# Substitutions in an antibody Fv against ribosomal protein L19

The target is 50S ribosomal protein L19 from Streptococcus: MKLEINNNIQIDNETEMIHEIHDCQFIEKGSYVYLNYINAEGERVVIKANHEELLMTRFSNPKSVMRFHRETPALVNIPTPLGVQHLITETSHYQFDLSQQRLHINYVLKQTETGDCFANYELRIQWY

The starting antibody Fv, numbered sequentially along each chain: VH: QVQLQESGPGLVKPSQTLSLTCSFSGFSVDELLTAVGWIRQPSGKGLEWLAYILYDDKIIYNPSLKSRLTISKDTSKNQVSLKITSVTAADTAVYFCARLHMVIIAYWGQGTLVTVSS VL: DIQMTQSTSSLSASVGDRVTITCRASQRIRRALAWYQQKPGKAVKLLIYYAPVLRSGVPSRFSGSGSGTDYTLTISSLQQEDFATYFCQQYDGLPVTFGQGTKLEIK

Predicted complex (target, then binder):
Amino acid sequence: MKLEINNNIQIDNETEMIHEIHDCQFIEKGSYVYLNYINAEGERVVIKANHEELLMTRFSNPKSVMRFHRETPALVNIPTPLGVQHLITETSHYQFDLSQQRLHINYVLKQTETGDCFANYELRIQWY
Amino acid sequence: QVQLQESGPGLVKPSQTLSLTCSFSGFSVDELLTAVGWIRQPSGKGLEWLAYILYDDKIIYNPSLKSRLTISKDTSKNQVSLKITSVTAADTAVYFCARLHMVIIAYWGQGTLVTVSS
Amino acid sequence: DIQMTQSTSSLSASVGDRVTITCRASQRIRRALAWYQQKPGKAVKLLIYYAPVLRSGVPSRFSGSGSGTDYTLTISSLQQEDFATYFCQQYDGLPVTFGQGTKLEIK
């Protein structure tokens, strides 16, 4: 099974696209779907999602978890060489379509203390 | 519209302090996940990172040069400054300032040559 | 410190050639790798980051690849404006470090 990830990133007036294609395993369990794959660094990644939320866990050192919730800001910790950044995702669009096997999320990455935004993101996930 | 411009003394005598200023426009150094830093290139040589100053006031120096470096920012003037103490001929280089998004150097200034000579 | 090695210091090629520039890290850098283009009298230009991600506005003839310790920059059909010096940079760890550069010269 294939997993395709497109992330369009708008910083300032520039747009950049990150495009990934991976072999994956798809599992339905309870109200959630799970997409398991190995990234280009050889790390296991698990996408856990339903109609309300998506969690993307990368089993790196340290572990990285991105969270998106349809209606509420979600806490995220982004590890960088310059330190772990404690931010939130604020989701403006969340569409989970199991019949077409795709997810579409529009979000911004914000600092909790100031409300400052870093970038606008459009994340599209499809498996087939 | 992001622009960065270095200014420096051009010529510095050995053992003196080298002072550099980066003036920039199109962003603030206090923008989330922004850093401004200094990189240098000796003539015909590779690039060497010197220091970063981050939006949250964290400062990171290259450990090999840390004892001689001081970086500071003035957000109201859109400036970042670097001082290098006790200079020698080995400090002769083109000095670049740069803006980072997180750790990626997205924008560079055009560079300013500093020569250390008697 | 993570050392970045570009084994070729200069490379001669003609317009239209396919060119590959290599960069090796002294340890795994988890694809935290950027490529820069440097021309005399001009600001250094970011071409590629995260190993294969093309910066907005960079021509599609540029591509990056690699993982672990071995990375490449490829120019699929060399143009006159591509004659420059190319540096790789790792940002997986501090201090961030650069390759020595590969000068691409017109034949």

All structures and binding effects described here are computed predictions, and none has been measured.

Mutant 1. Heavy Y55S is predicted to bind far worse than the starting design, which remains the incumbent. The tyrosine, in CDR-H2, makes a hydrogen bond to target Q85. Serine also has a hydroxyl, but probably holds it too close to the backbone to span the same gap. The mutant has no reliable bound structure in which to check this.

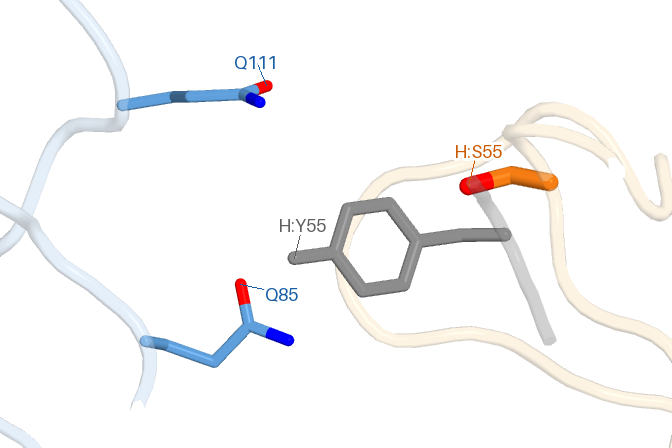
Heavy Y55S beside target Q85 and Q111, with the old side chain in gray, the new one in orange and target residues in blue. Throughout, dashed lines are the polar contacts of just the one model drawn; some don't hold up in repeat predictions, and the text doesn't count them.

Mutant 2. Heavy Y55W also ranks far worse, and its position on the target is uncertain. Tryptophan keeps an aromatic ring, but it is bulkier and lacks the hydroxyl. With both a smaller and a larger replacement doing badly, the site by target Q85 seems to need tyrosine's particular combination of reach, shape and polar tip.

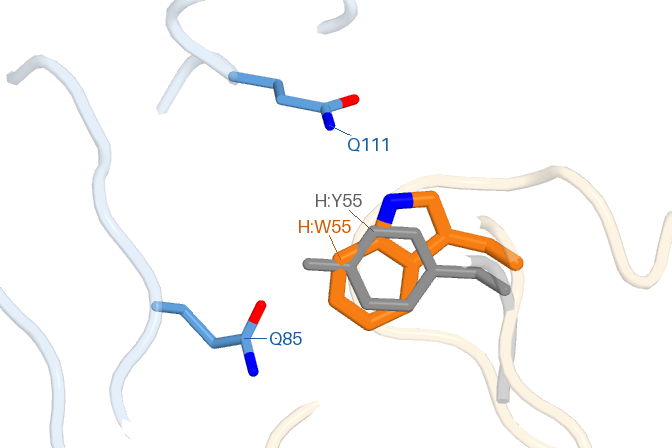
Heavy Y55W with target Q85 and Q111.

Mutant 3. With light P52Y, the modelled interface improves greatly, and this becomes the incumbent. The CDR-L2 proline has no consistent contact with the target, whereas tyrosine lies against target E20 and forms a hydrogen bond to it. A hydroxyl is a good donor for a carboxylate, so this added anchor plausibly explains the gain. Other contacts shift too: heavy V103 meets target T80 and light S56 meets target E14 and E16, while heavy L54 eases off target L82 and heavy Y107 loses its hydrogen bond to target E14.

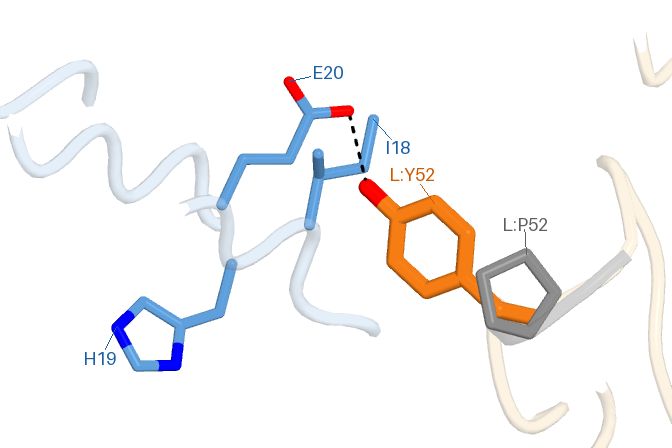
Light P52Y with target I18, H19 and E20.

Mutant 4. Heavy L32K is far inferior to the new incumbent by the score. This CDR-H1 leucine nestles among target L87, K110, Q111, D116, C117 and F118. The lysine version cannot be placed with confidence. A likely reason is that it brings a charge into a partly hydrophobic pocket, where shedding water is costly and target K110 is already positive.

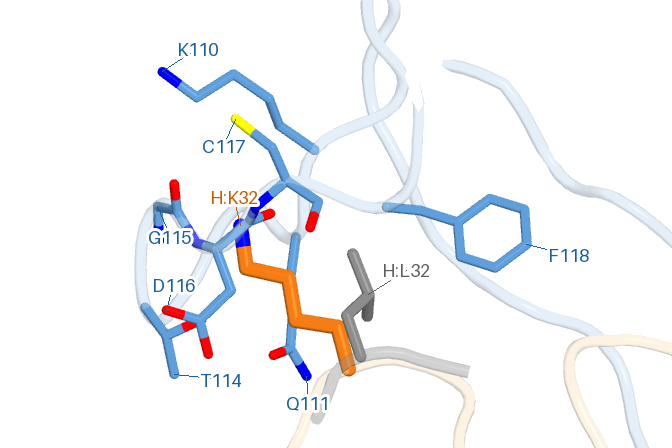
Heavy L32K laid onto the earlier design's pose, with target K110, Q111, D116, C117 and F118 among the residues drawn.

Mutant 5. Heavy L54F ranks far worse and yields no dependable model of the complex. The CDR-H2 leucine only grazes target L82, so losing that contact hardly explains so large a drop. The rigid phenyl ring may crowd the target or disturb its own loop.

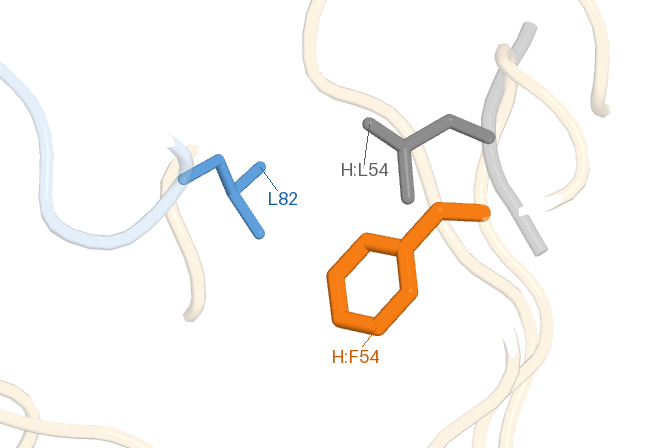
Heavy L54F with target L82.

Mutant 6. Light Y52K is predicted to bind much worse. It removes the ring and hydroxyl that engage target E20, and no convincing bound arrangement emerges. Lysine could in principle pair with a glutamate, but opposite charge alone is apparently no substitute for the way tyrosine fits here.

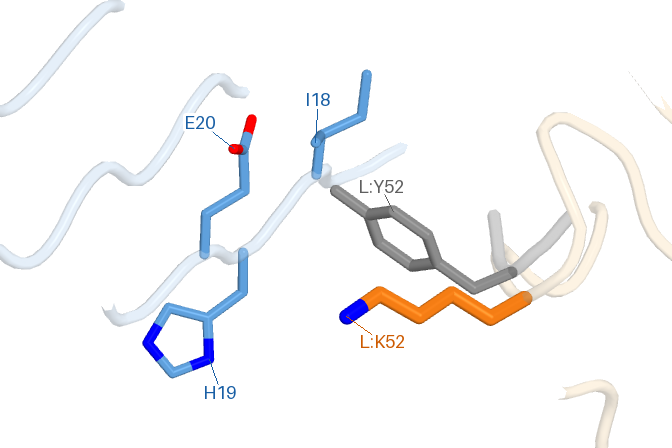
Light Y52K with target I18, H19 and E20.

Mutant 7. With heavy H101E, the modelled interface deteriorates sharply. The CDR-H3 histidine rests on target I11 and F118, while the mutant's placement is too uncertain to assign contacts. Glutamate is a poor partner for those hydrophobic side chains, and the nearby target D12, E14 and E16 probably repel it.

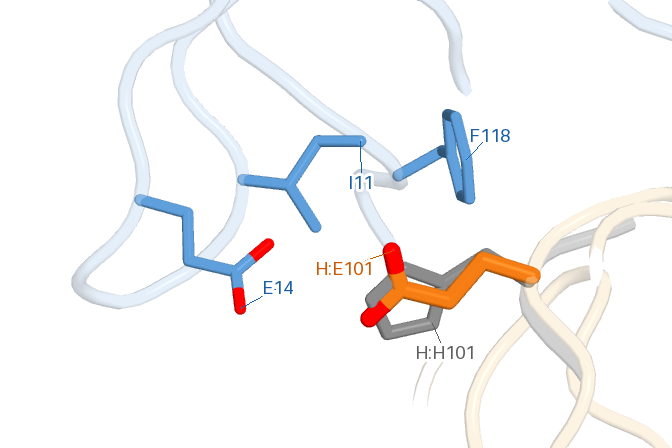
Heavy H101E with target I11, E14 and F118.

Mutant 8. Light R30Y ranks far worse. In CDR-L1, the arginine leans on target E41 and donates a hydrogen bond to the backbone of target N61. Tyrosine touches target E41 and E43 but loses the backbone bond, and elsewhere heavy Y107 regains its hydrogen bond to target E14. These additions seem unable to repay the loss of both the backbone bond and a positive charge beside an acidic patch.

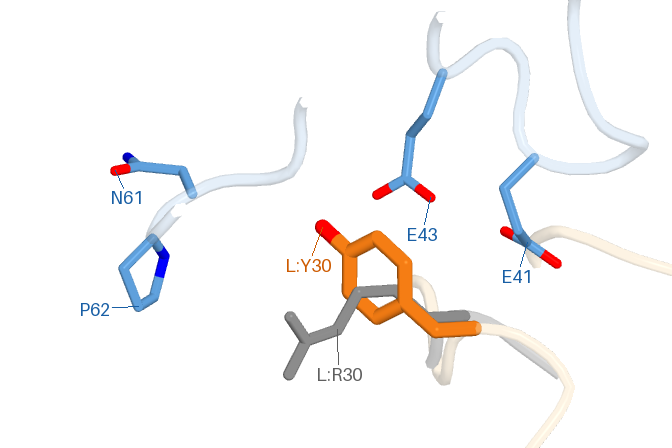
Light R30Y with target E41, E43, N61 and P62.

Mutant 9. Heavy V103W is greatly inferior by the score. The compact CDR-H3 valine fits against the loop formed by target T80, P81 and L82. With tryptophan there is no trustworthy docked structure. Both residues are hydrophobic, so size is the likely problem: a snug site may have no room for an indole ring.

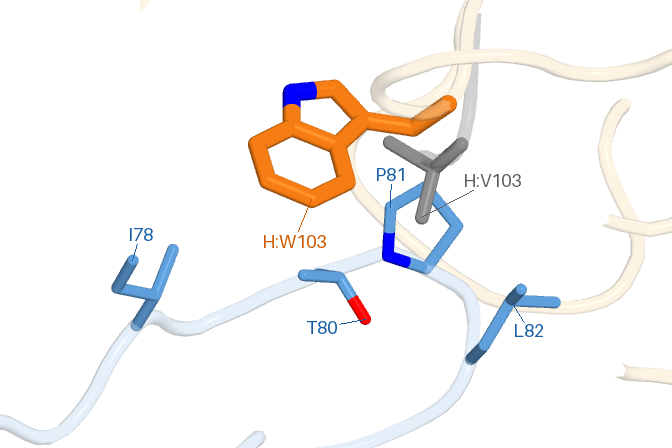
Heavy V103W with target I78, T80, P81 and L82.

Mutant 10. Heavy L32T is predicted to bind worse, though the drop is smaller than with lysine. Threonine still touches target Q111, D116 and F118, and it adds hydrogen bonds to target Q111 and the backbone of target D116. Heavy Y55 also settles against target Q111. However, leucine's contacts with target L87, K110 and C117 disappear, suggesting that filling this pocket is worth more than adding polar bonds to it.

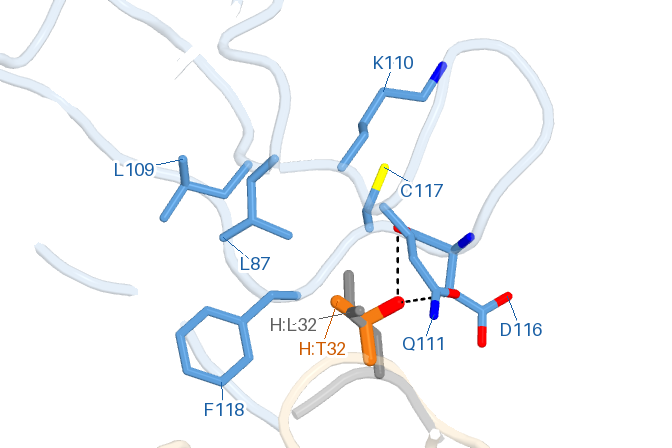
Heavy L32T with target L87, L109, K110, Q111, D116, C117 and F118.

Mutant 11. Heavy Y107F ranks about level with the incumbent and is not kept. The CDR-H3 tyrosine only brushes target E14 in the incumbent, and phenylalanine makes no lasting contact. Elsewhere, light R30 gains a salt bridge to target E43. The hydroxyl appears to contribute little in this setting.

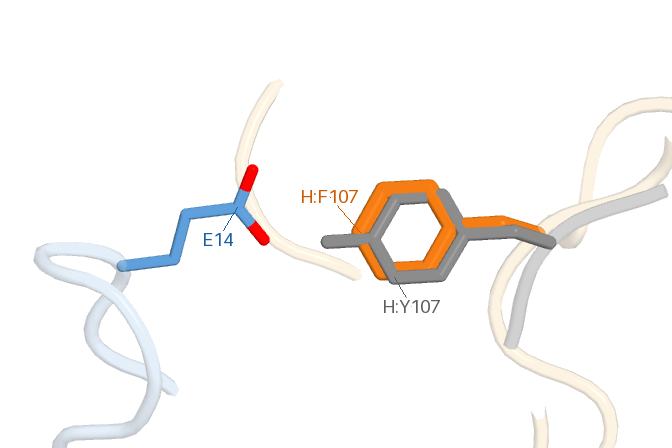
Heavy Y107F with target E14.

Mutant 12. Light R28K leaves predicted binding essentially unchanged, so the arginine stays. That CDR-L1 residue forms a salt bridge with target E41 and a hydrogen bond to its backbone, and lysine maintains neither. The contacts do not explain the tie, though the retained positive charge may still help at a distance.

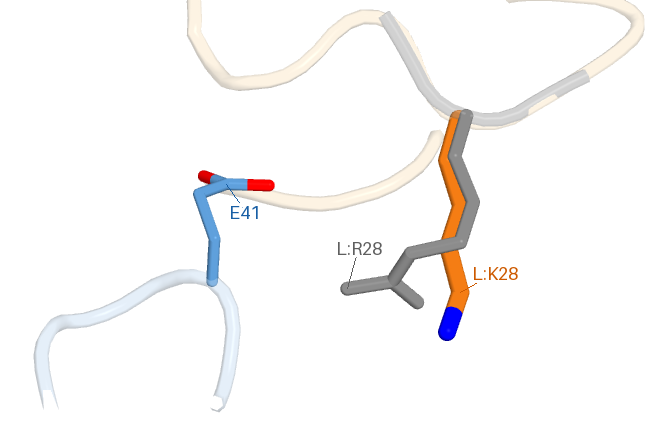
Light R28K with target E41.

Mutant 13. The modelled interface deteriorates greatly with light Y52L. Leucine gives up the hydrogen bond and packing with target E20 and finds no stable partner. Heavy M102 also comes off target T80 and light S56 off target E16, although heavy L54 returns to target L82. Proline, lysine and leucine all trail tyrosine, which suggests that its benefit comes from the ring and hydroxyl rather than from simply removing proline.

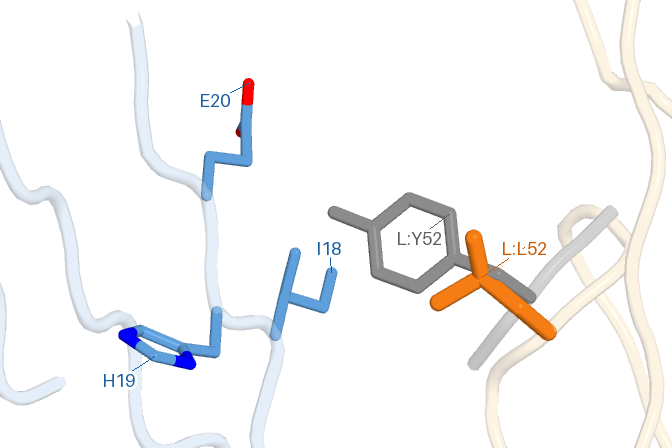
Light Y52L with target I18, H19 and E20.

Mutant 14. Heavy H101R is predicted to bind better and joins light P52Y in the incumbent. Arginine keeps histidine's contact with target I11, gives up the one with target F118 and forms salt bridges to target E14 and E16. Heavy Y107 also gains a hydrogen bond to target D12. Arginine probably suits this site because its hydrocarbon stem can lie on isoleucine while its positive tip reaches the acids, a reading that also fits the poor result with glutamate.

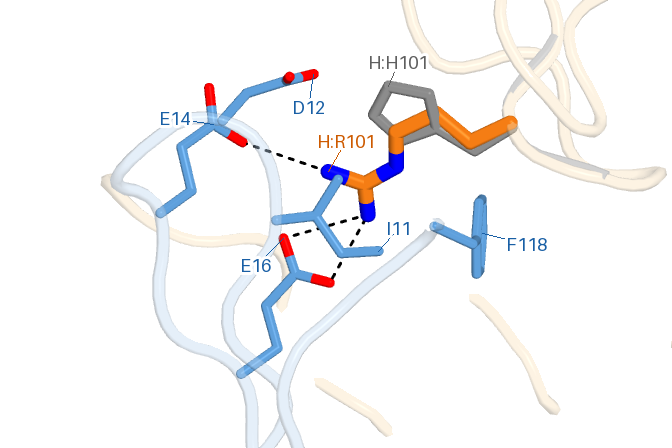
Heavy H101R with target I11, D12, E14, E16 and F118.

Mutant 15. Heavy A106R is superior by the score and is carried forward as well. The CDR-H3 alanine has no regular target contact, but arginine reaches target I11 and takes over the salt bridges to target E14 and E16. Heavy R101 switches to a salt bridge with target D12 and a hydrogen bond to the backbone of target F118, while heavy M102 loses touch with target T80. The gain likely comes from the arginines dividing the acidic stretch between them and covering more of it.

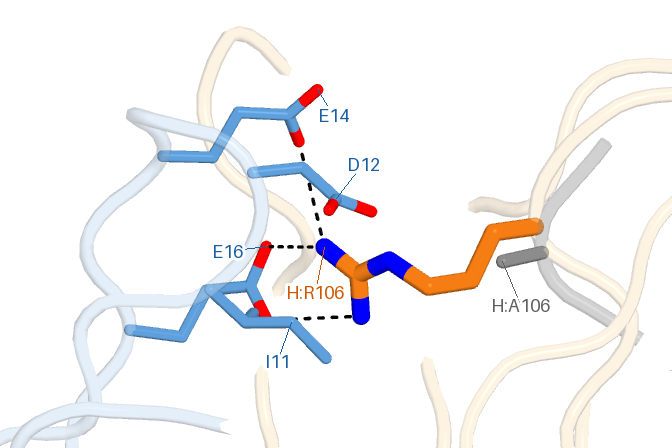
Heavy A106R with target I11, D12, E14 and E16.

Mutant 16. Heavy I60L ranks about the same, and the incumbent stands. At this CDR-H2 position, isoleucine and leucine both sit against target L82. They match in size and hydrophobic character, and the contact seems to tolerate the different branching.

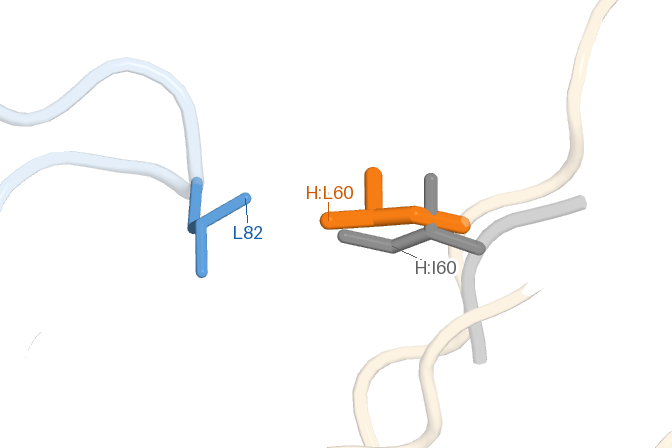
Heavy I60L with target L82.

Mutant 17. Light S56E makes no appreciable difference to predicted binding and is not adopted. Like the CDR-L2 serine, glutamate touches target E14 and uses its own backbone to hydrogen-bond with target E16. It trades packing on target E16 for a hydrogen bond to the backbone of target T15. Meanwhile, light R55 loses its salt bridge to target E16 and light R31 its contact with target E41. The gains and losses may roughly cancel.

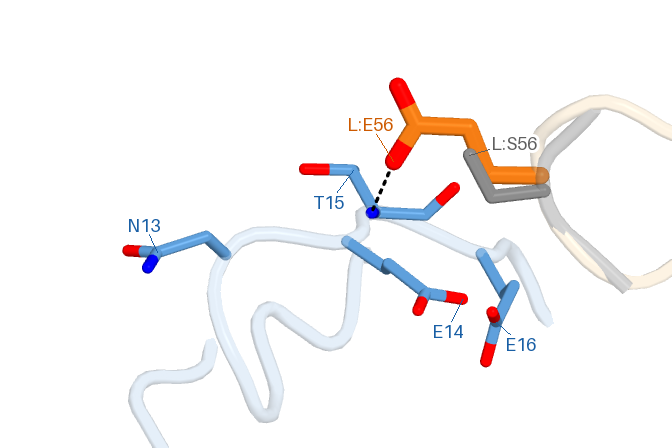
Light S56E with target N13, E14, T15 and E16.

The best design overall is light P52Y + heavy H101R + heavy A106R. It is predicted to bind far better than the start, and its interface is modelled with confidence.

Its sequence is: VH: QVQLQESGPGLVKPSQTLSLTCSFSGFSVDELLTAVGWIRQPSGKGLEWLAYILYDDKIIYNPSLKSRLTISKDTSKNQVSLKITSVTAADTAVYFCARLRMVIIRYWGQGTLVTVSS VL: DIQMTQSTSSLSASVGDRVTITCRASQRIRRALAWYQQKPGKAVKLLIYYAYVLRSGVPSRFSGSGSGTDYTLTISSLQQEDFATYFCQQYDGLPVTFGQGTKLEIK

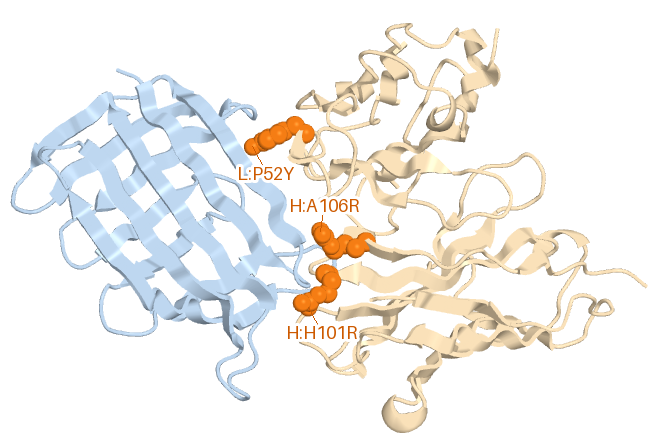
The whole final complex, with the target in pale blue, the binder in pale orange and the side chains of light P52Y + heavy H101R + heavy A106R as orange spheres.

Against this target, the predictions favor long, positive side chains facing the acidic stretch of target D12, E14 and E16. Heavy R101 and R106 fill that role alongside heavy R99 and light R55, and both also cover target I11. Near target E41, arginine is strongly preferred to tyrosine at light 30, while light 28 accepts lysine too. Tyrosine is the favored residue at light 52, facing target E20, and at heavy 55, facing target Q85.

The hydrophobic sites favor aliphatic side chains of fitting size: leucine at heavy 32 in the pocket by target L87 and F118, valine at heavy 103 against target T80 and L82, and isoleucine or leucine at heavy 60. The changes to avoid, by these predictions, are bulky aromatics at heavy 54 and 103, a charged or small polar residue at heavy 32, an acid at heavy 101, and the loss of the tyrosine at either light 52 or heavy 55.